# Mutating a minibinder against a gamma-glutamylcyclotransferase family protein

The target is a gamma-glutamylcyclotransferase family protein from a Planctomycetota bacterium, and the site in question consists mostly of loops.

Target sequence: MPRNFWLWKGKTSRKRFETMENSIRLWVYGTLKQGGRLHDAMNGASFMGEYRSVAGYQLVRVGWYPGLVASVSEDTSQTVAGELYDVPERMLEHLDQVEGAPFLFRREQIFLVGFSDPVEAYFYQGAIDGKPVVPNGEWPVA

Starting binder, 64 residues: MDYSYLEEMSTEELEELDDLISAAMEAGRPLNFEFKGITYDEGWSANPLSIAVQLELLKRERQQ

The two are predicted to dock like this:
Amino acid sequence: MPRNFWLWKGKTSRKRFETMENSIRLWVYGTLKQGGRLHDAMNGASFMGEYRSVAGYQLVRVGWYPGLVASVSEDTSQTVAGELYDVPERMLEHLDQVEGAPFLFRREQIFLVGFSDPVEAYFYQGAIDGKPVVPNGEWPVA
Amino acid sequence: MDYSYLEEMSTEELEELDDLISAAMEAGRPLNFEFKGITYDEGWSANPLSIAVQLELLKRERQQ
């Protein structure tokens, strides 16, 4: 039984819209992960599982946080480990603030192994010269 | 918080400030240092400051 049957068309039927707010799929790989320093910013999002990116992406160590970039070298076999969340759109303003988006990081589309729907991730927008590549695309968390 | 004072720092000073912030963040501790006459302590929110420093550095990279 829909919770807001009138919802819009009074709006009272649905297609599995137990939560009728708009949401996005956000894949996180660094400080927003469980155990990450900024994970509290994900409170209110629903964990959907662990996924690796498709090949062609790498993490660099920017500082106390990593940055996701598309691979820029001939080694395009790298993948990145992360966590997928269903994130209500109402949270995105705060998450963008936490990530300094859109100028420090920018939410862009990425594909994950084993997940067919489009997802978003925060891509680092700064220079990567001289920044170490994070081993195995796996950012450590406590 | 107004971060416009960061525009007064040299790029090298911003990099030094970033290193100090990063050390505190990696240790999981509040800020606790003085730099260029400003005391950075637990009254500062470290993530917004870190972002402000990185955005100023990014702005300078894009102007070169």
């Amino acid at each position: 039984m829909p919770r807001n049957f009138w919802l819009w068309k009074g709006k009272t039927s649905r297609k599995r819209f137990e939560t009728m707010e708009n949401s996005i799929r956000l894949w996180v790989y660094g400080t927003l992960k469980q155990g990450g320093r900024l994970h509290d910013a994900m409170n209110g999002a629903s964990f959907m599982g662990e996924y690796r990116s498709v090949a062609g992406y790498q993490l660099v160590r920017v500082g106390w946080y990593p940055g996701l970039v598309a691979s820029v070298s001939e080694d395009t076999s790298q993948t990145v480990a992360g966590e997928l969340y269903d994130v209500p759109e109402r949270m995105l303003e705060h998450l963008d603030q936490v990530e300094g988006a859109p100028f420090l990081f920018r939410r862009e589309q990425i594909f994950l192994v084993g997940f067919s729907d489009p997802v978003e991730a925060y891509f680092y927008q700064g220079a990567i010269d001289g920044k170490p590549v994070v081993p195995n695309g796996e950012w450590p968390v406590a | 918080m107004d971060y416009s004072y960061l525009e007064e720092m040299s790029t090298e000073e911003l990099e030094e400030l970033d290193d100090l912030i990063s050390a505190a963040m990696e240790a999981g501790r509040p800020l606790n240092f003085e730099f260029k006459g400003i005391t950075y302590d637990e009254g500062w929110s470290a993530n917004p400051l870190s972002i402000a420093v990185q955005l100023e550095l990014l702005k300078r990279e894009r102007q070169q």

The target's loops present Arg37, Leu38, Gly63, Trp64, Tyr65, Gly100, Phe103 and Leu104, joined by Arg61 on a strand and Gln97, Val98 and Glu99 in a helix. The binder faces this largely nonpolar site with helices 2 and 3. All structures and outcomes here come from computation, with nothing measured in a laboratory.

Mutations are always in the binder. Each mutant is built on and compared with the reference, meaning the best design so far.

## Ser50→Thr/Leu58→Phe

Q: In helix 3, Ser50 hydrogen-bonds to and rests against target Trp64, while Leu58 grazes target Phe103, Gln125 and Gly126. What happens with threonine and phenylalanine in their places?

A: The model finds this mutant more likely to bind, and it becomes the reference. Thr50 keeps the Trp64 interactions and adds target Tyr65, while Phe58 packs against Phe103. Fuller packing may outweigh two losses: binder Glu26's backbone hydrogen bond to target Arg37, and binder Leu55's contact with target Leu104. Neither mutation can be credited alone.

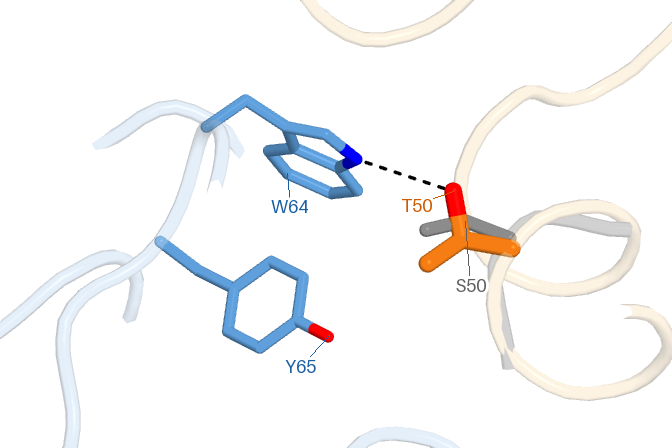
Ser50→Thr, with the old side chain gray, the new one orange, and target Trp64 and Tyr65 blue. The close-ups each come from a single predicted structure, whose polar contacts are dashed; only those that persist from model to model count as bonds in the text.

## Leu55→Val

Q: Leu55 in helix 3 lies against target Phe103. How does valine compare?

A: Binding becomes much less likely, by the model, which cannot place the binder reliably. Valine is shorter and less suited to helices, so it may lose reach toward Phe103 or unsettle helix 3.

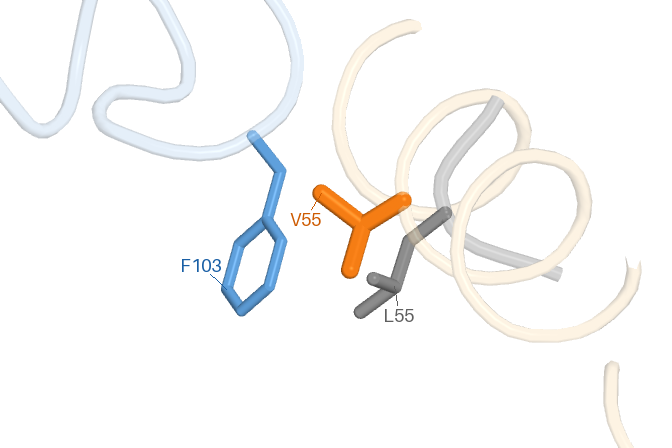
Leu55→Val beside target Phe103.

## Met25→Tyr/Glu26→Ser

Q: In helix 2, Met25 packs against target Arg37 and Trp64 and makes a backbone hydrogen bond to Arg37. Glu26 skims target Arg37, Arg61, Gly63 and Trp64. What do tyrosine and serine do here?

A: The pair is predicted to be far less likely to bind, and no dependable pose emerges. A rigid ring may not fit where methionine bends, though losing glutamate could also matter.

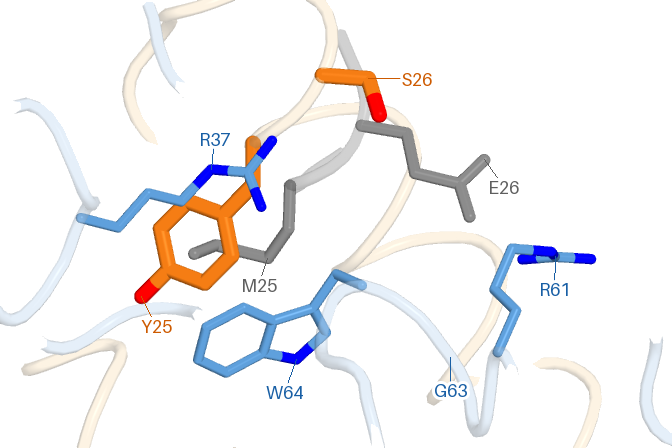
Met25→Tyr/Glu26→Ser with target Arg37, Arg61, Gly63 and Trp64.

## Gln54→Arg

Q: Gln54 in helix 3 rests on target Leu104. What if it becomes arginine?

A: The modelled likelihood of binding falls sharply, leaving the binder's position uncertain. A longer, charged side chain may be hard to accommodate against this nonpolar patch.

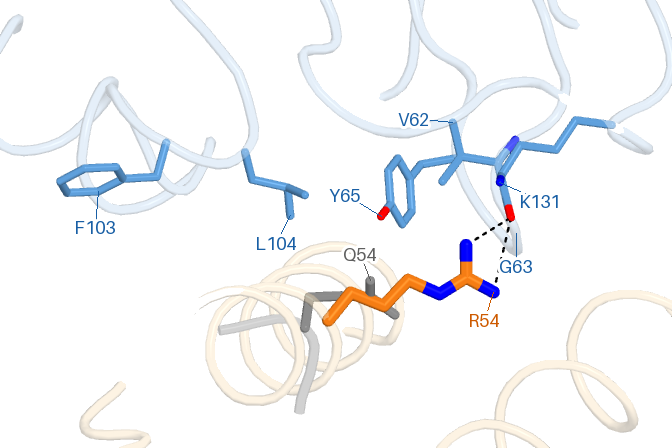
Gln54→Arg amid target residues including Tyr65, Phe103, Leu104 and Lys131.

## Ile21→Ser/Gly28→Asp

Q: Ile21 in helix 2 brushes target Trp64, and Gly28 in a loop brushes target Arg37. How does the binder fare with serine and aspartate?

A: It is much less likely to bind, by the model, and has no trustworthy pose. Such faint contacts do not explain the drop. Either residue might instead support the binder's own shape.

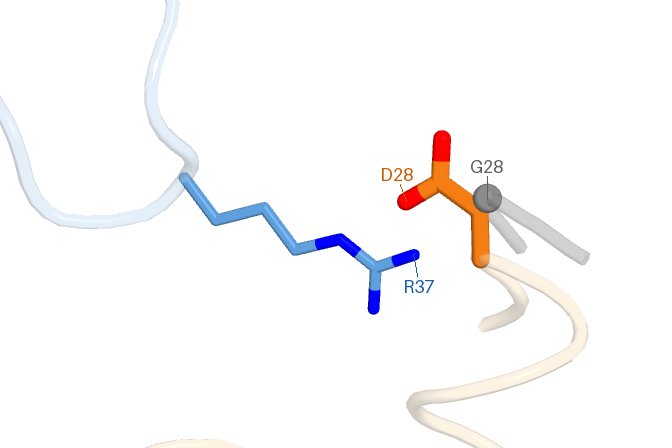
Gly28→Asp near target Arg37.

## Ile21→Lys/Glu26→Asp

Q: Ile21 and Glu26 both lightly touch target Trp64, with Glu26 also near target Arg37 and Arg61. What follows from lysine at 21 and aspartate at 26?

A: The model rates binding far less likely and offers no firm arrangement. Lysine puts charge in a hydrophobic position and aspartate shortens the acid's reach, so either could be responsible.

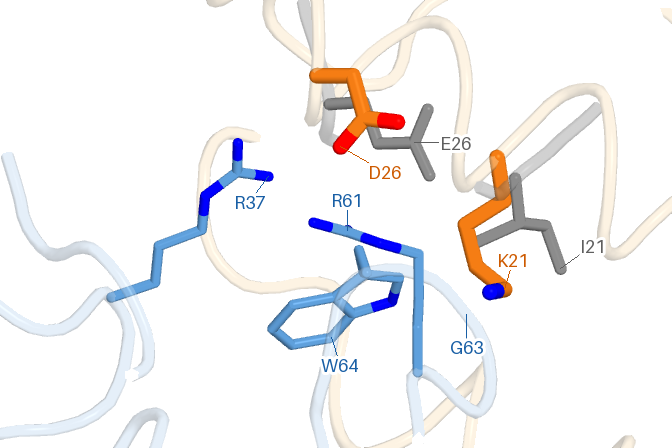
Ile21→Lys/Glu26→Asp with target Arg37, Arg61, Gly63 and Trp64.

## Gly28→Asp/Leu55→Val

Q: Gly28 sits at the fringe of target Arg37, and Leu55 meets target Phe103. What comes of combining aspartate and valine?

A: This mutant is less likely to bind, by the model. The drop is milder than with valine alone, but without a reliable pose the contacts cannot say why.

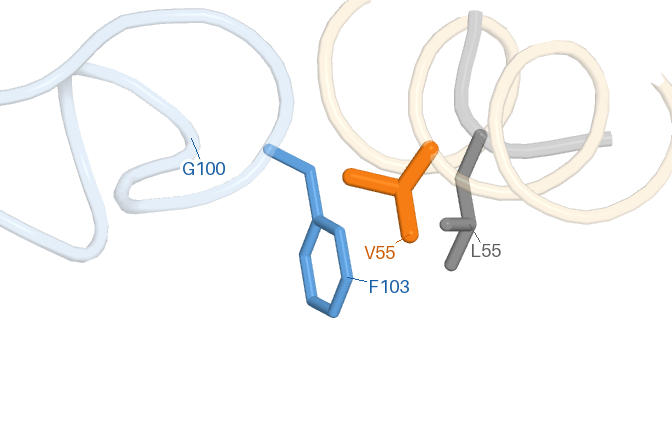
Leu55→Val with target Gly100 and Phe103.

## Asp18→Arg/Ile51→Asp

Q: Asp18 in helix 2 has no lasting target contact, whereas Ile51 in helix 3 nestles against target Val98, Gly100 and Phe103. What do arginine at 18 and aspartate at 51 bring?

A: Predicted binding becomes far less likely, with no settled placement. Burying a carboxylate among nonpolar groups is costly, making Asp51 the likelier cause, although it is not tested alone.

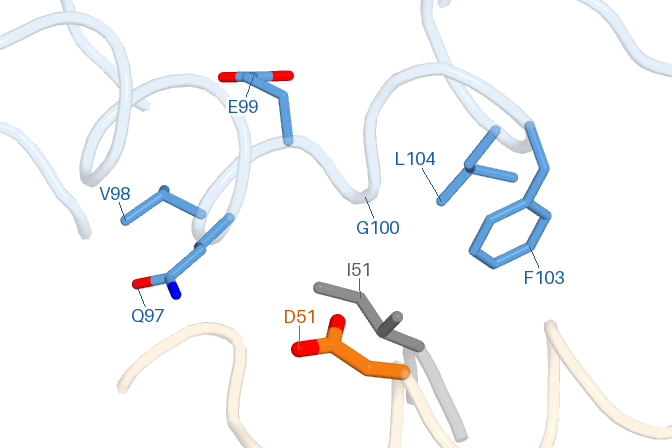
Ile51→Asp laid onto the reference pose, with target residues including Val98, Gly100 and Phe103.

## Glu26→Lys/Leu55→Phe

Q: Glu26 lies loosely by target Arg37 and Arg61, and Leu55 leans on target Phe103. How do lysine and phenylalanine compare?

A: By the model, they leave the binder less likely to bind, and its pose is unclear. Lysine may be repelled by the arginines, which would obscure whatever the new ring contributes.

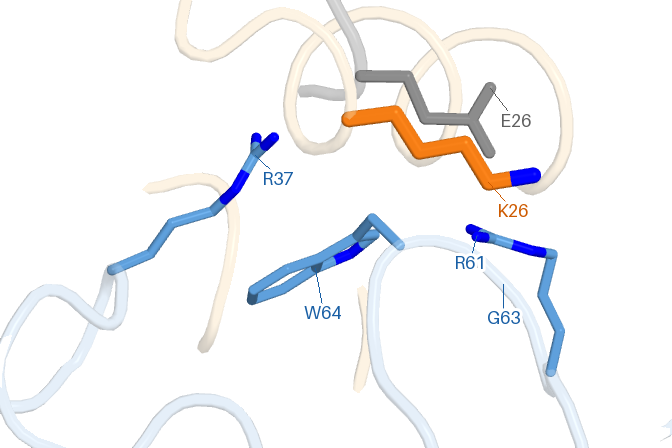
Glu26→Lys laid onto the reference pose, with target Arg37, Arg61, Gly63 and Trp64.

## Asn47→Glu/Phe58→Ala

Q: Asn47 in helix 3 contacts target Leu38 and Trp64 and hydrogen-bonds to the backbone of target Val98. Phe58 lies on target Phe103. What if they become glutamate and alanine?

A: The computed chance of binding drops steeply, and no convincing complex forms. Glutamate lacks asparagine's side-chain hydrogen-bond donor and alanine lacks the ring, so both contacts may suffer.

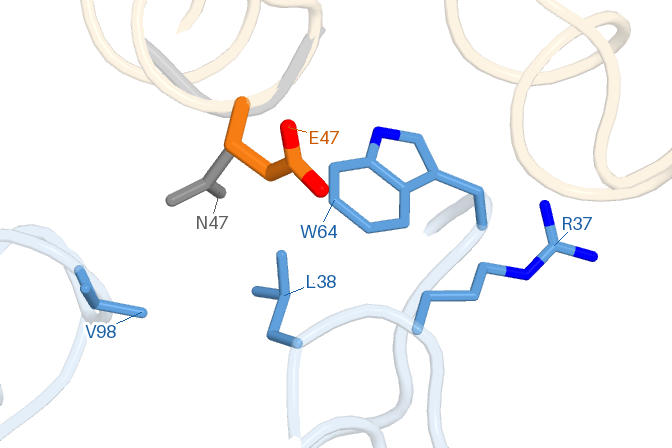
Asn47→Glu laid onto the reference pose, with target Arg37, Leu38, Trp64 and Val98.

## Glu26→Tyr/Asn47→Trp

Q: Glu26 skirts the target's arginines, while Asn47 sits among target Leu38, Trp64 and Val98. What is the effect of tyrosine and tryptophan?

A: The model judges this mutant much less likely to bind and cannot position it with confidence. Tryptophan may crowd asparagine's niche and forfeit its hydrogen bond, though tyrosine's share is unknown.

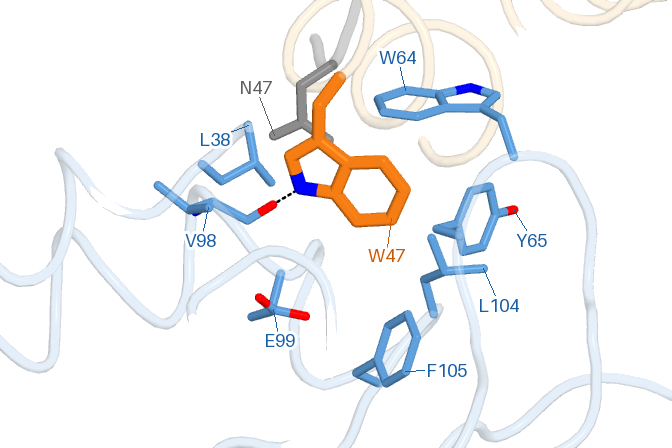
Asn47→Trp amid target residues including Leu38, Trp64, Tyr65 and Val98.

## Ser22→Ala

Q: In the reference, Ser22 of helix 2 only grazes target Gly63 and Trp64. What happens when alanine removes its hydroxyl?

A: Binding is far less likely, by the model, and the pose becomes unreliable. The hydroxyl may matter, although no hydrogen bond to the target accounts for this.

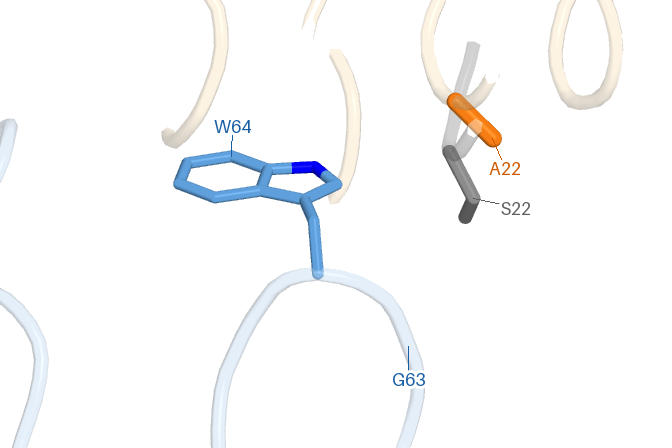
Ser22→Ala beside target Gly63 and Trp64.

## Ser22→Glu

Q: What if the same serine, at the edge of target Gly63 and Trp64, becomes glutamate?

A: Again the prediction is a mutant much less likely to bind, with no clear placement. A long, charged side chain may fit poorly so near the target loop.

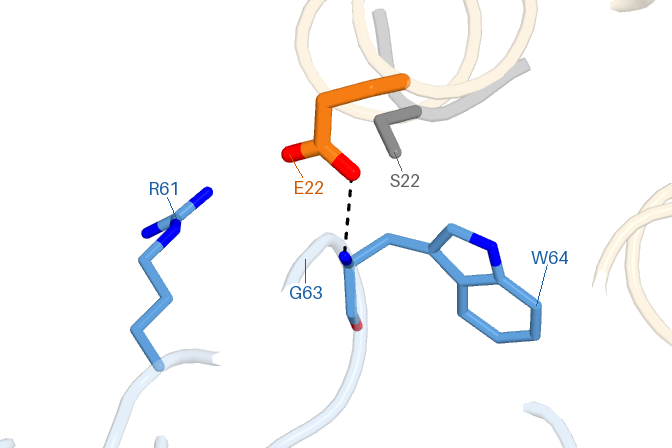
Ser22→Glu with target Arg61, Gly63 and Trp64.

## Ser22→Thr

Q: How does threonine fare in place of Ser22 and its light contact with target Gly63 and Trp64?

A: The mutant is more likely to bind, by the model, and Thr22 joins Thr50 and Phe58 in the reference. It now packs against both target residues. Threonine keeps the hydroxyl and adds a methyl group, which probably fills a small gap.

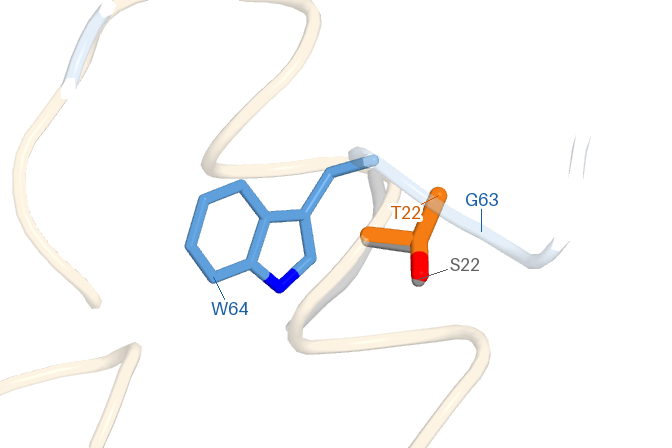
Ser22→Thr beside target Gly63 and Trp64.

## Met25→Leu/Leu55→Lys

Q: Met25 lies against target Arg37 and Trp64, and Leu55 against target Phe103. What do leucine at 25 and lysine at 55 do?

A: Together they make binding far less likely in the model, which finds no dependable pose. Branching at 25 or charge beside Phe103 could each disturb packing.

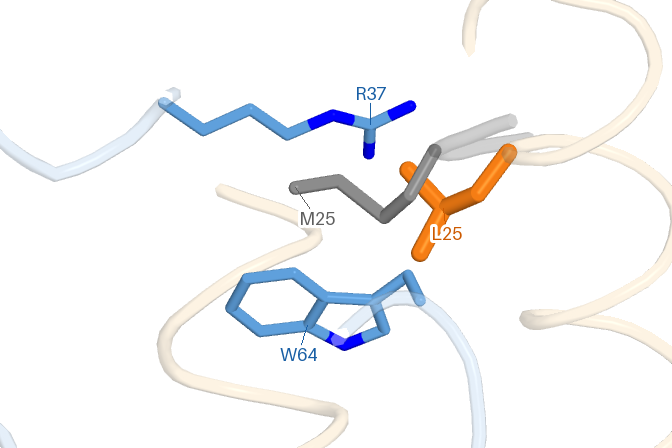
Met25→Leu with target Arg37 and Trp64.

## Met25→Lys

Q: Suppose the only change is lysine for Met25, the neighbour of target Arg37 and Trp64. What then?

A: The predicted likelihood of binding is much lower, and the complex is poorly defined. Lysine is long and flexible like methionine, so its positive charge beside Arg37 is a plausible cause.

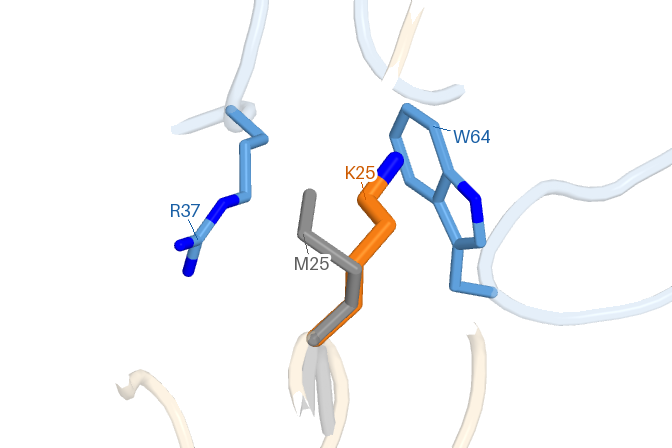
Met25→Lys laid onto the reference pose, with target Arg37 and Trp64.

## Gly28→Glu/Phe58→Asn

Q: Gly28 has glancing contact with target Arg37, and Phe58 rests on target Phe103. How do glutamate and asparagine perform?

A: The model considers this mutant less likely to bind. Glu28 still only brushes Arg37, Asn58 merely skims target Phe103, Leu104 and Gly126, and binder Thr22 stops packing against target Trp64. Losing the ring may loosen the interface, though the two mutations are not separated.

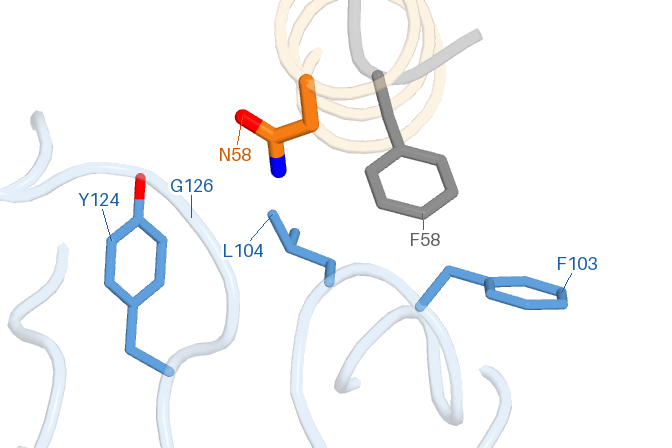
Phe58→Asn with target Phe103, Leu104, Tyr124 and Gly126.

## Met25→Tyr/Ile51→Ser

Q: Met25 contacts target Arg37 and Trp64, while Ile51 in this reference sits against target Gly100. What results from tyrosine and serine?

A: By the model, binding is much less likely, and no reliable arrangement appears. Tyrosine may be too bulky at 25, or serine too small and polar at 51.

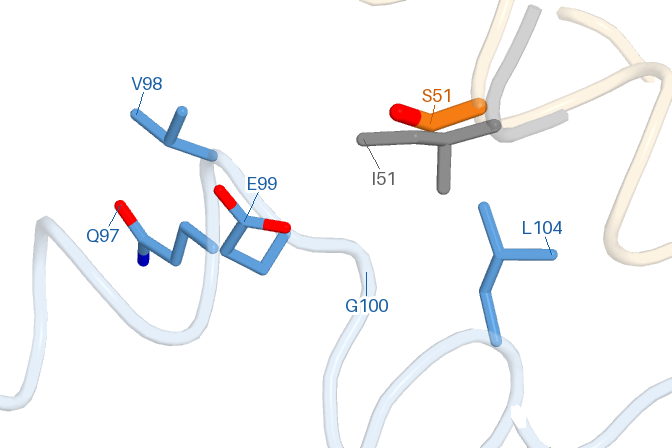
Ile51→Ser laid onto the reference pose, with target residues including Val98, Gly100 and Leu104.

## Pro48→Asp/Leu55→Tyr

Q: In helix 3, Pro48 makes no persistent target contact, and Leu55 meets target Phe103. What happens with aspartate and tyrosine?

A: The model rates this mutant more likely to bind, and both mutations are kept. Asp48 likewise has no steady partner, and Tyr55 still packs against Phe103, so the contacts alone do not explain the gain. Ring-to-ring packing or an effect of aspartate on the helix could contribute.

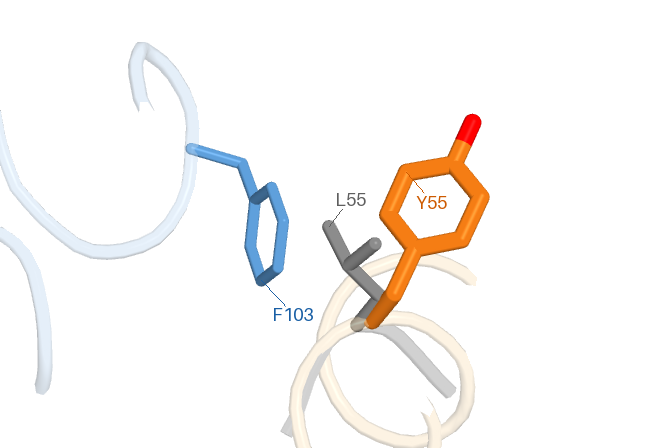
Leu55→Tyr beside target Phe103.

## Ser22→Thr/Pro48→Asp/Ser50→Thr/Leu55→Tyr/Leu58→Phe

That mutant is the best overall. With these five mutations, it is far more likely to bind than the starting design, by the model, and its interface is predicted with confidence.

Final sequence: MDYSYLEEMSTEELEELDDLITAAMEAGRPLNFEFKGITYDEGWSANDLTIAVQYELFKRERQQ

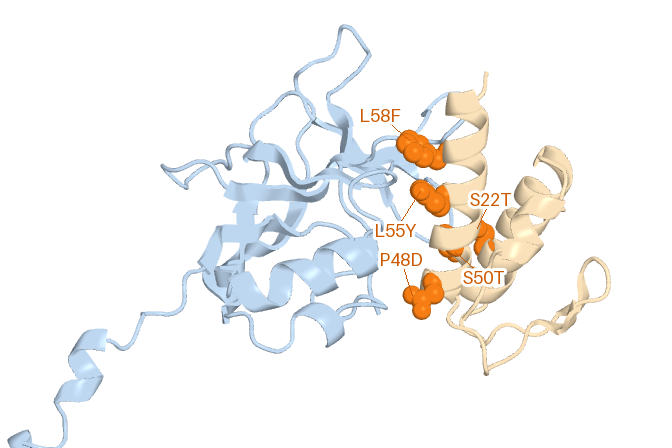
The final complex, with the target pale blue, the binder pale orange and side chains that differ from the start as orange spheres.

Around target Trp64, the predictions favor compact polar side chains and flexible packing. Binder Thr22 fits against target Gly63 and Trp64, and binder Thr50 hydrogen-bonds to Trp64 while touching target Tyr65. The binder's Asn47 packs against target Leu38 and Trp64 and bonds to the backbone of target Val98. Its uncharged Met25 spans target Arg37 and Trp64, with a backbone hydrogen bond to Arg37, and its acidic Glu26 forms a salt bridge with target Arg61.

Around target Phe103, they favor substantial hydrophobic or aromatic side chains: binder Ile51, Tyr55 and Phe58, with neutral Gln54 against target Leu104.

The clearest things to avoid, each disfavored on its own, are alanine or glutamate at binder position 22, lysine at 25, arginine at 54 and valine at 55. Paired mutations suggest, less certainly, keeping Ile21, Glu26, Gly28 and Asn47, and avoiding small or polar replacements at 51 and 58.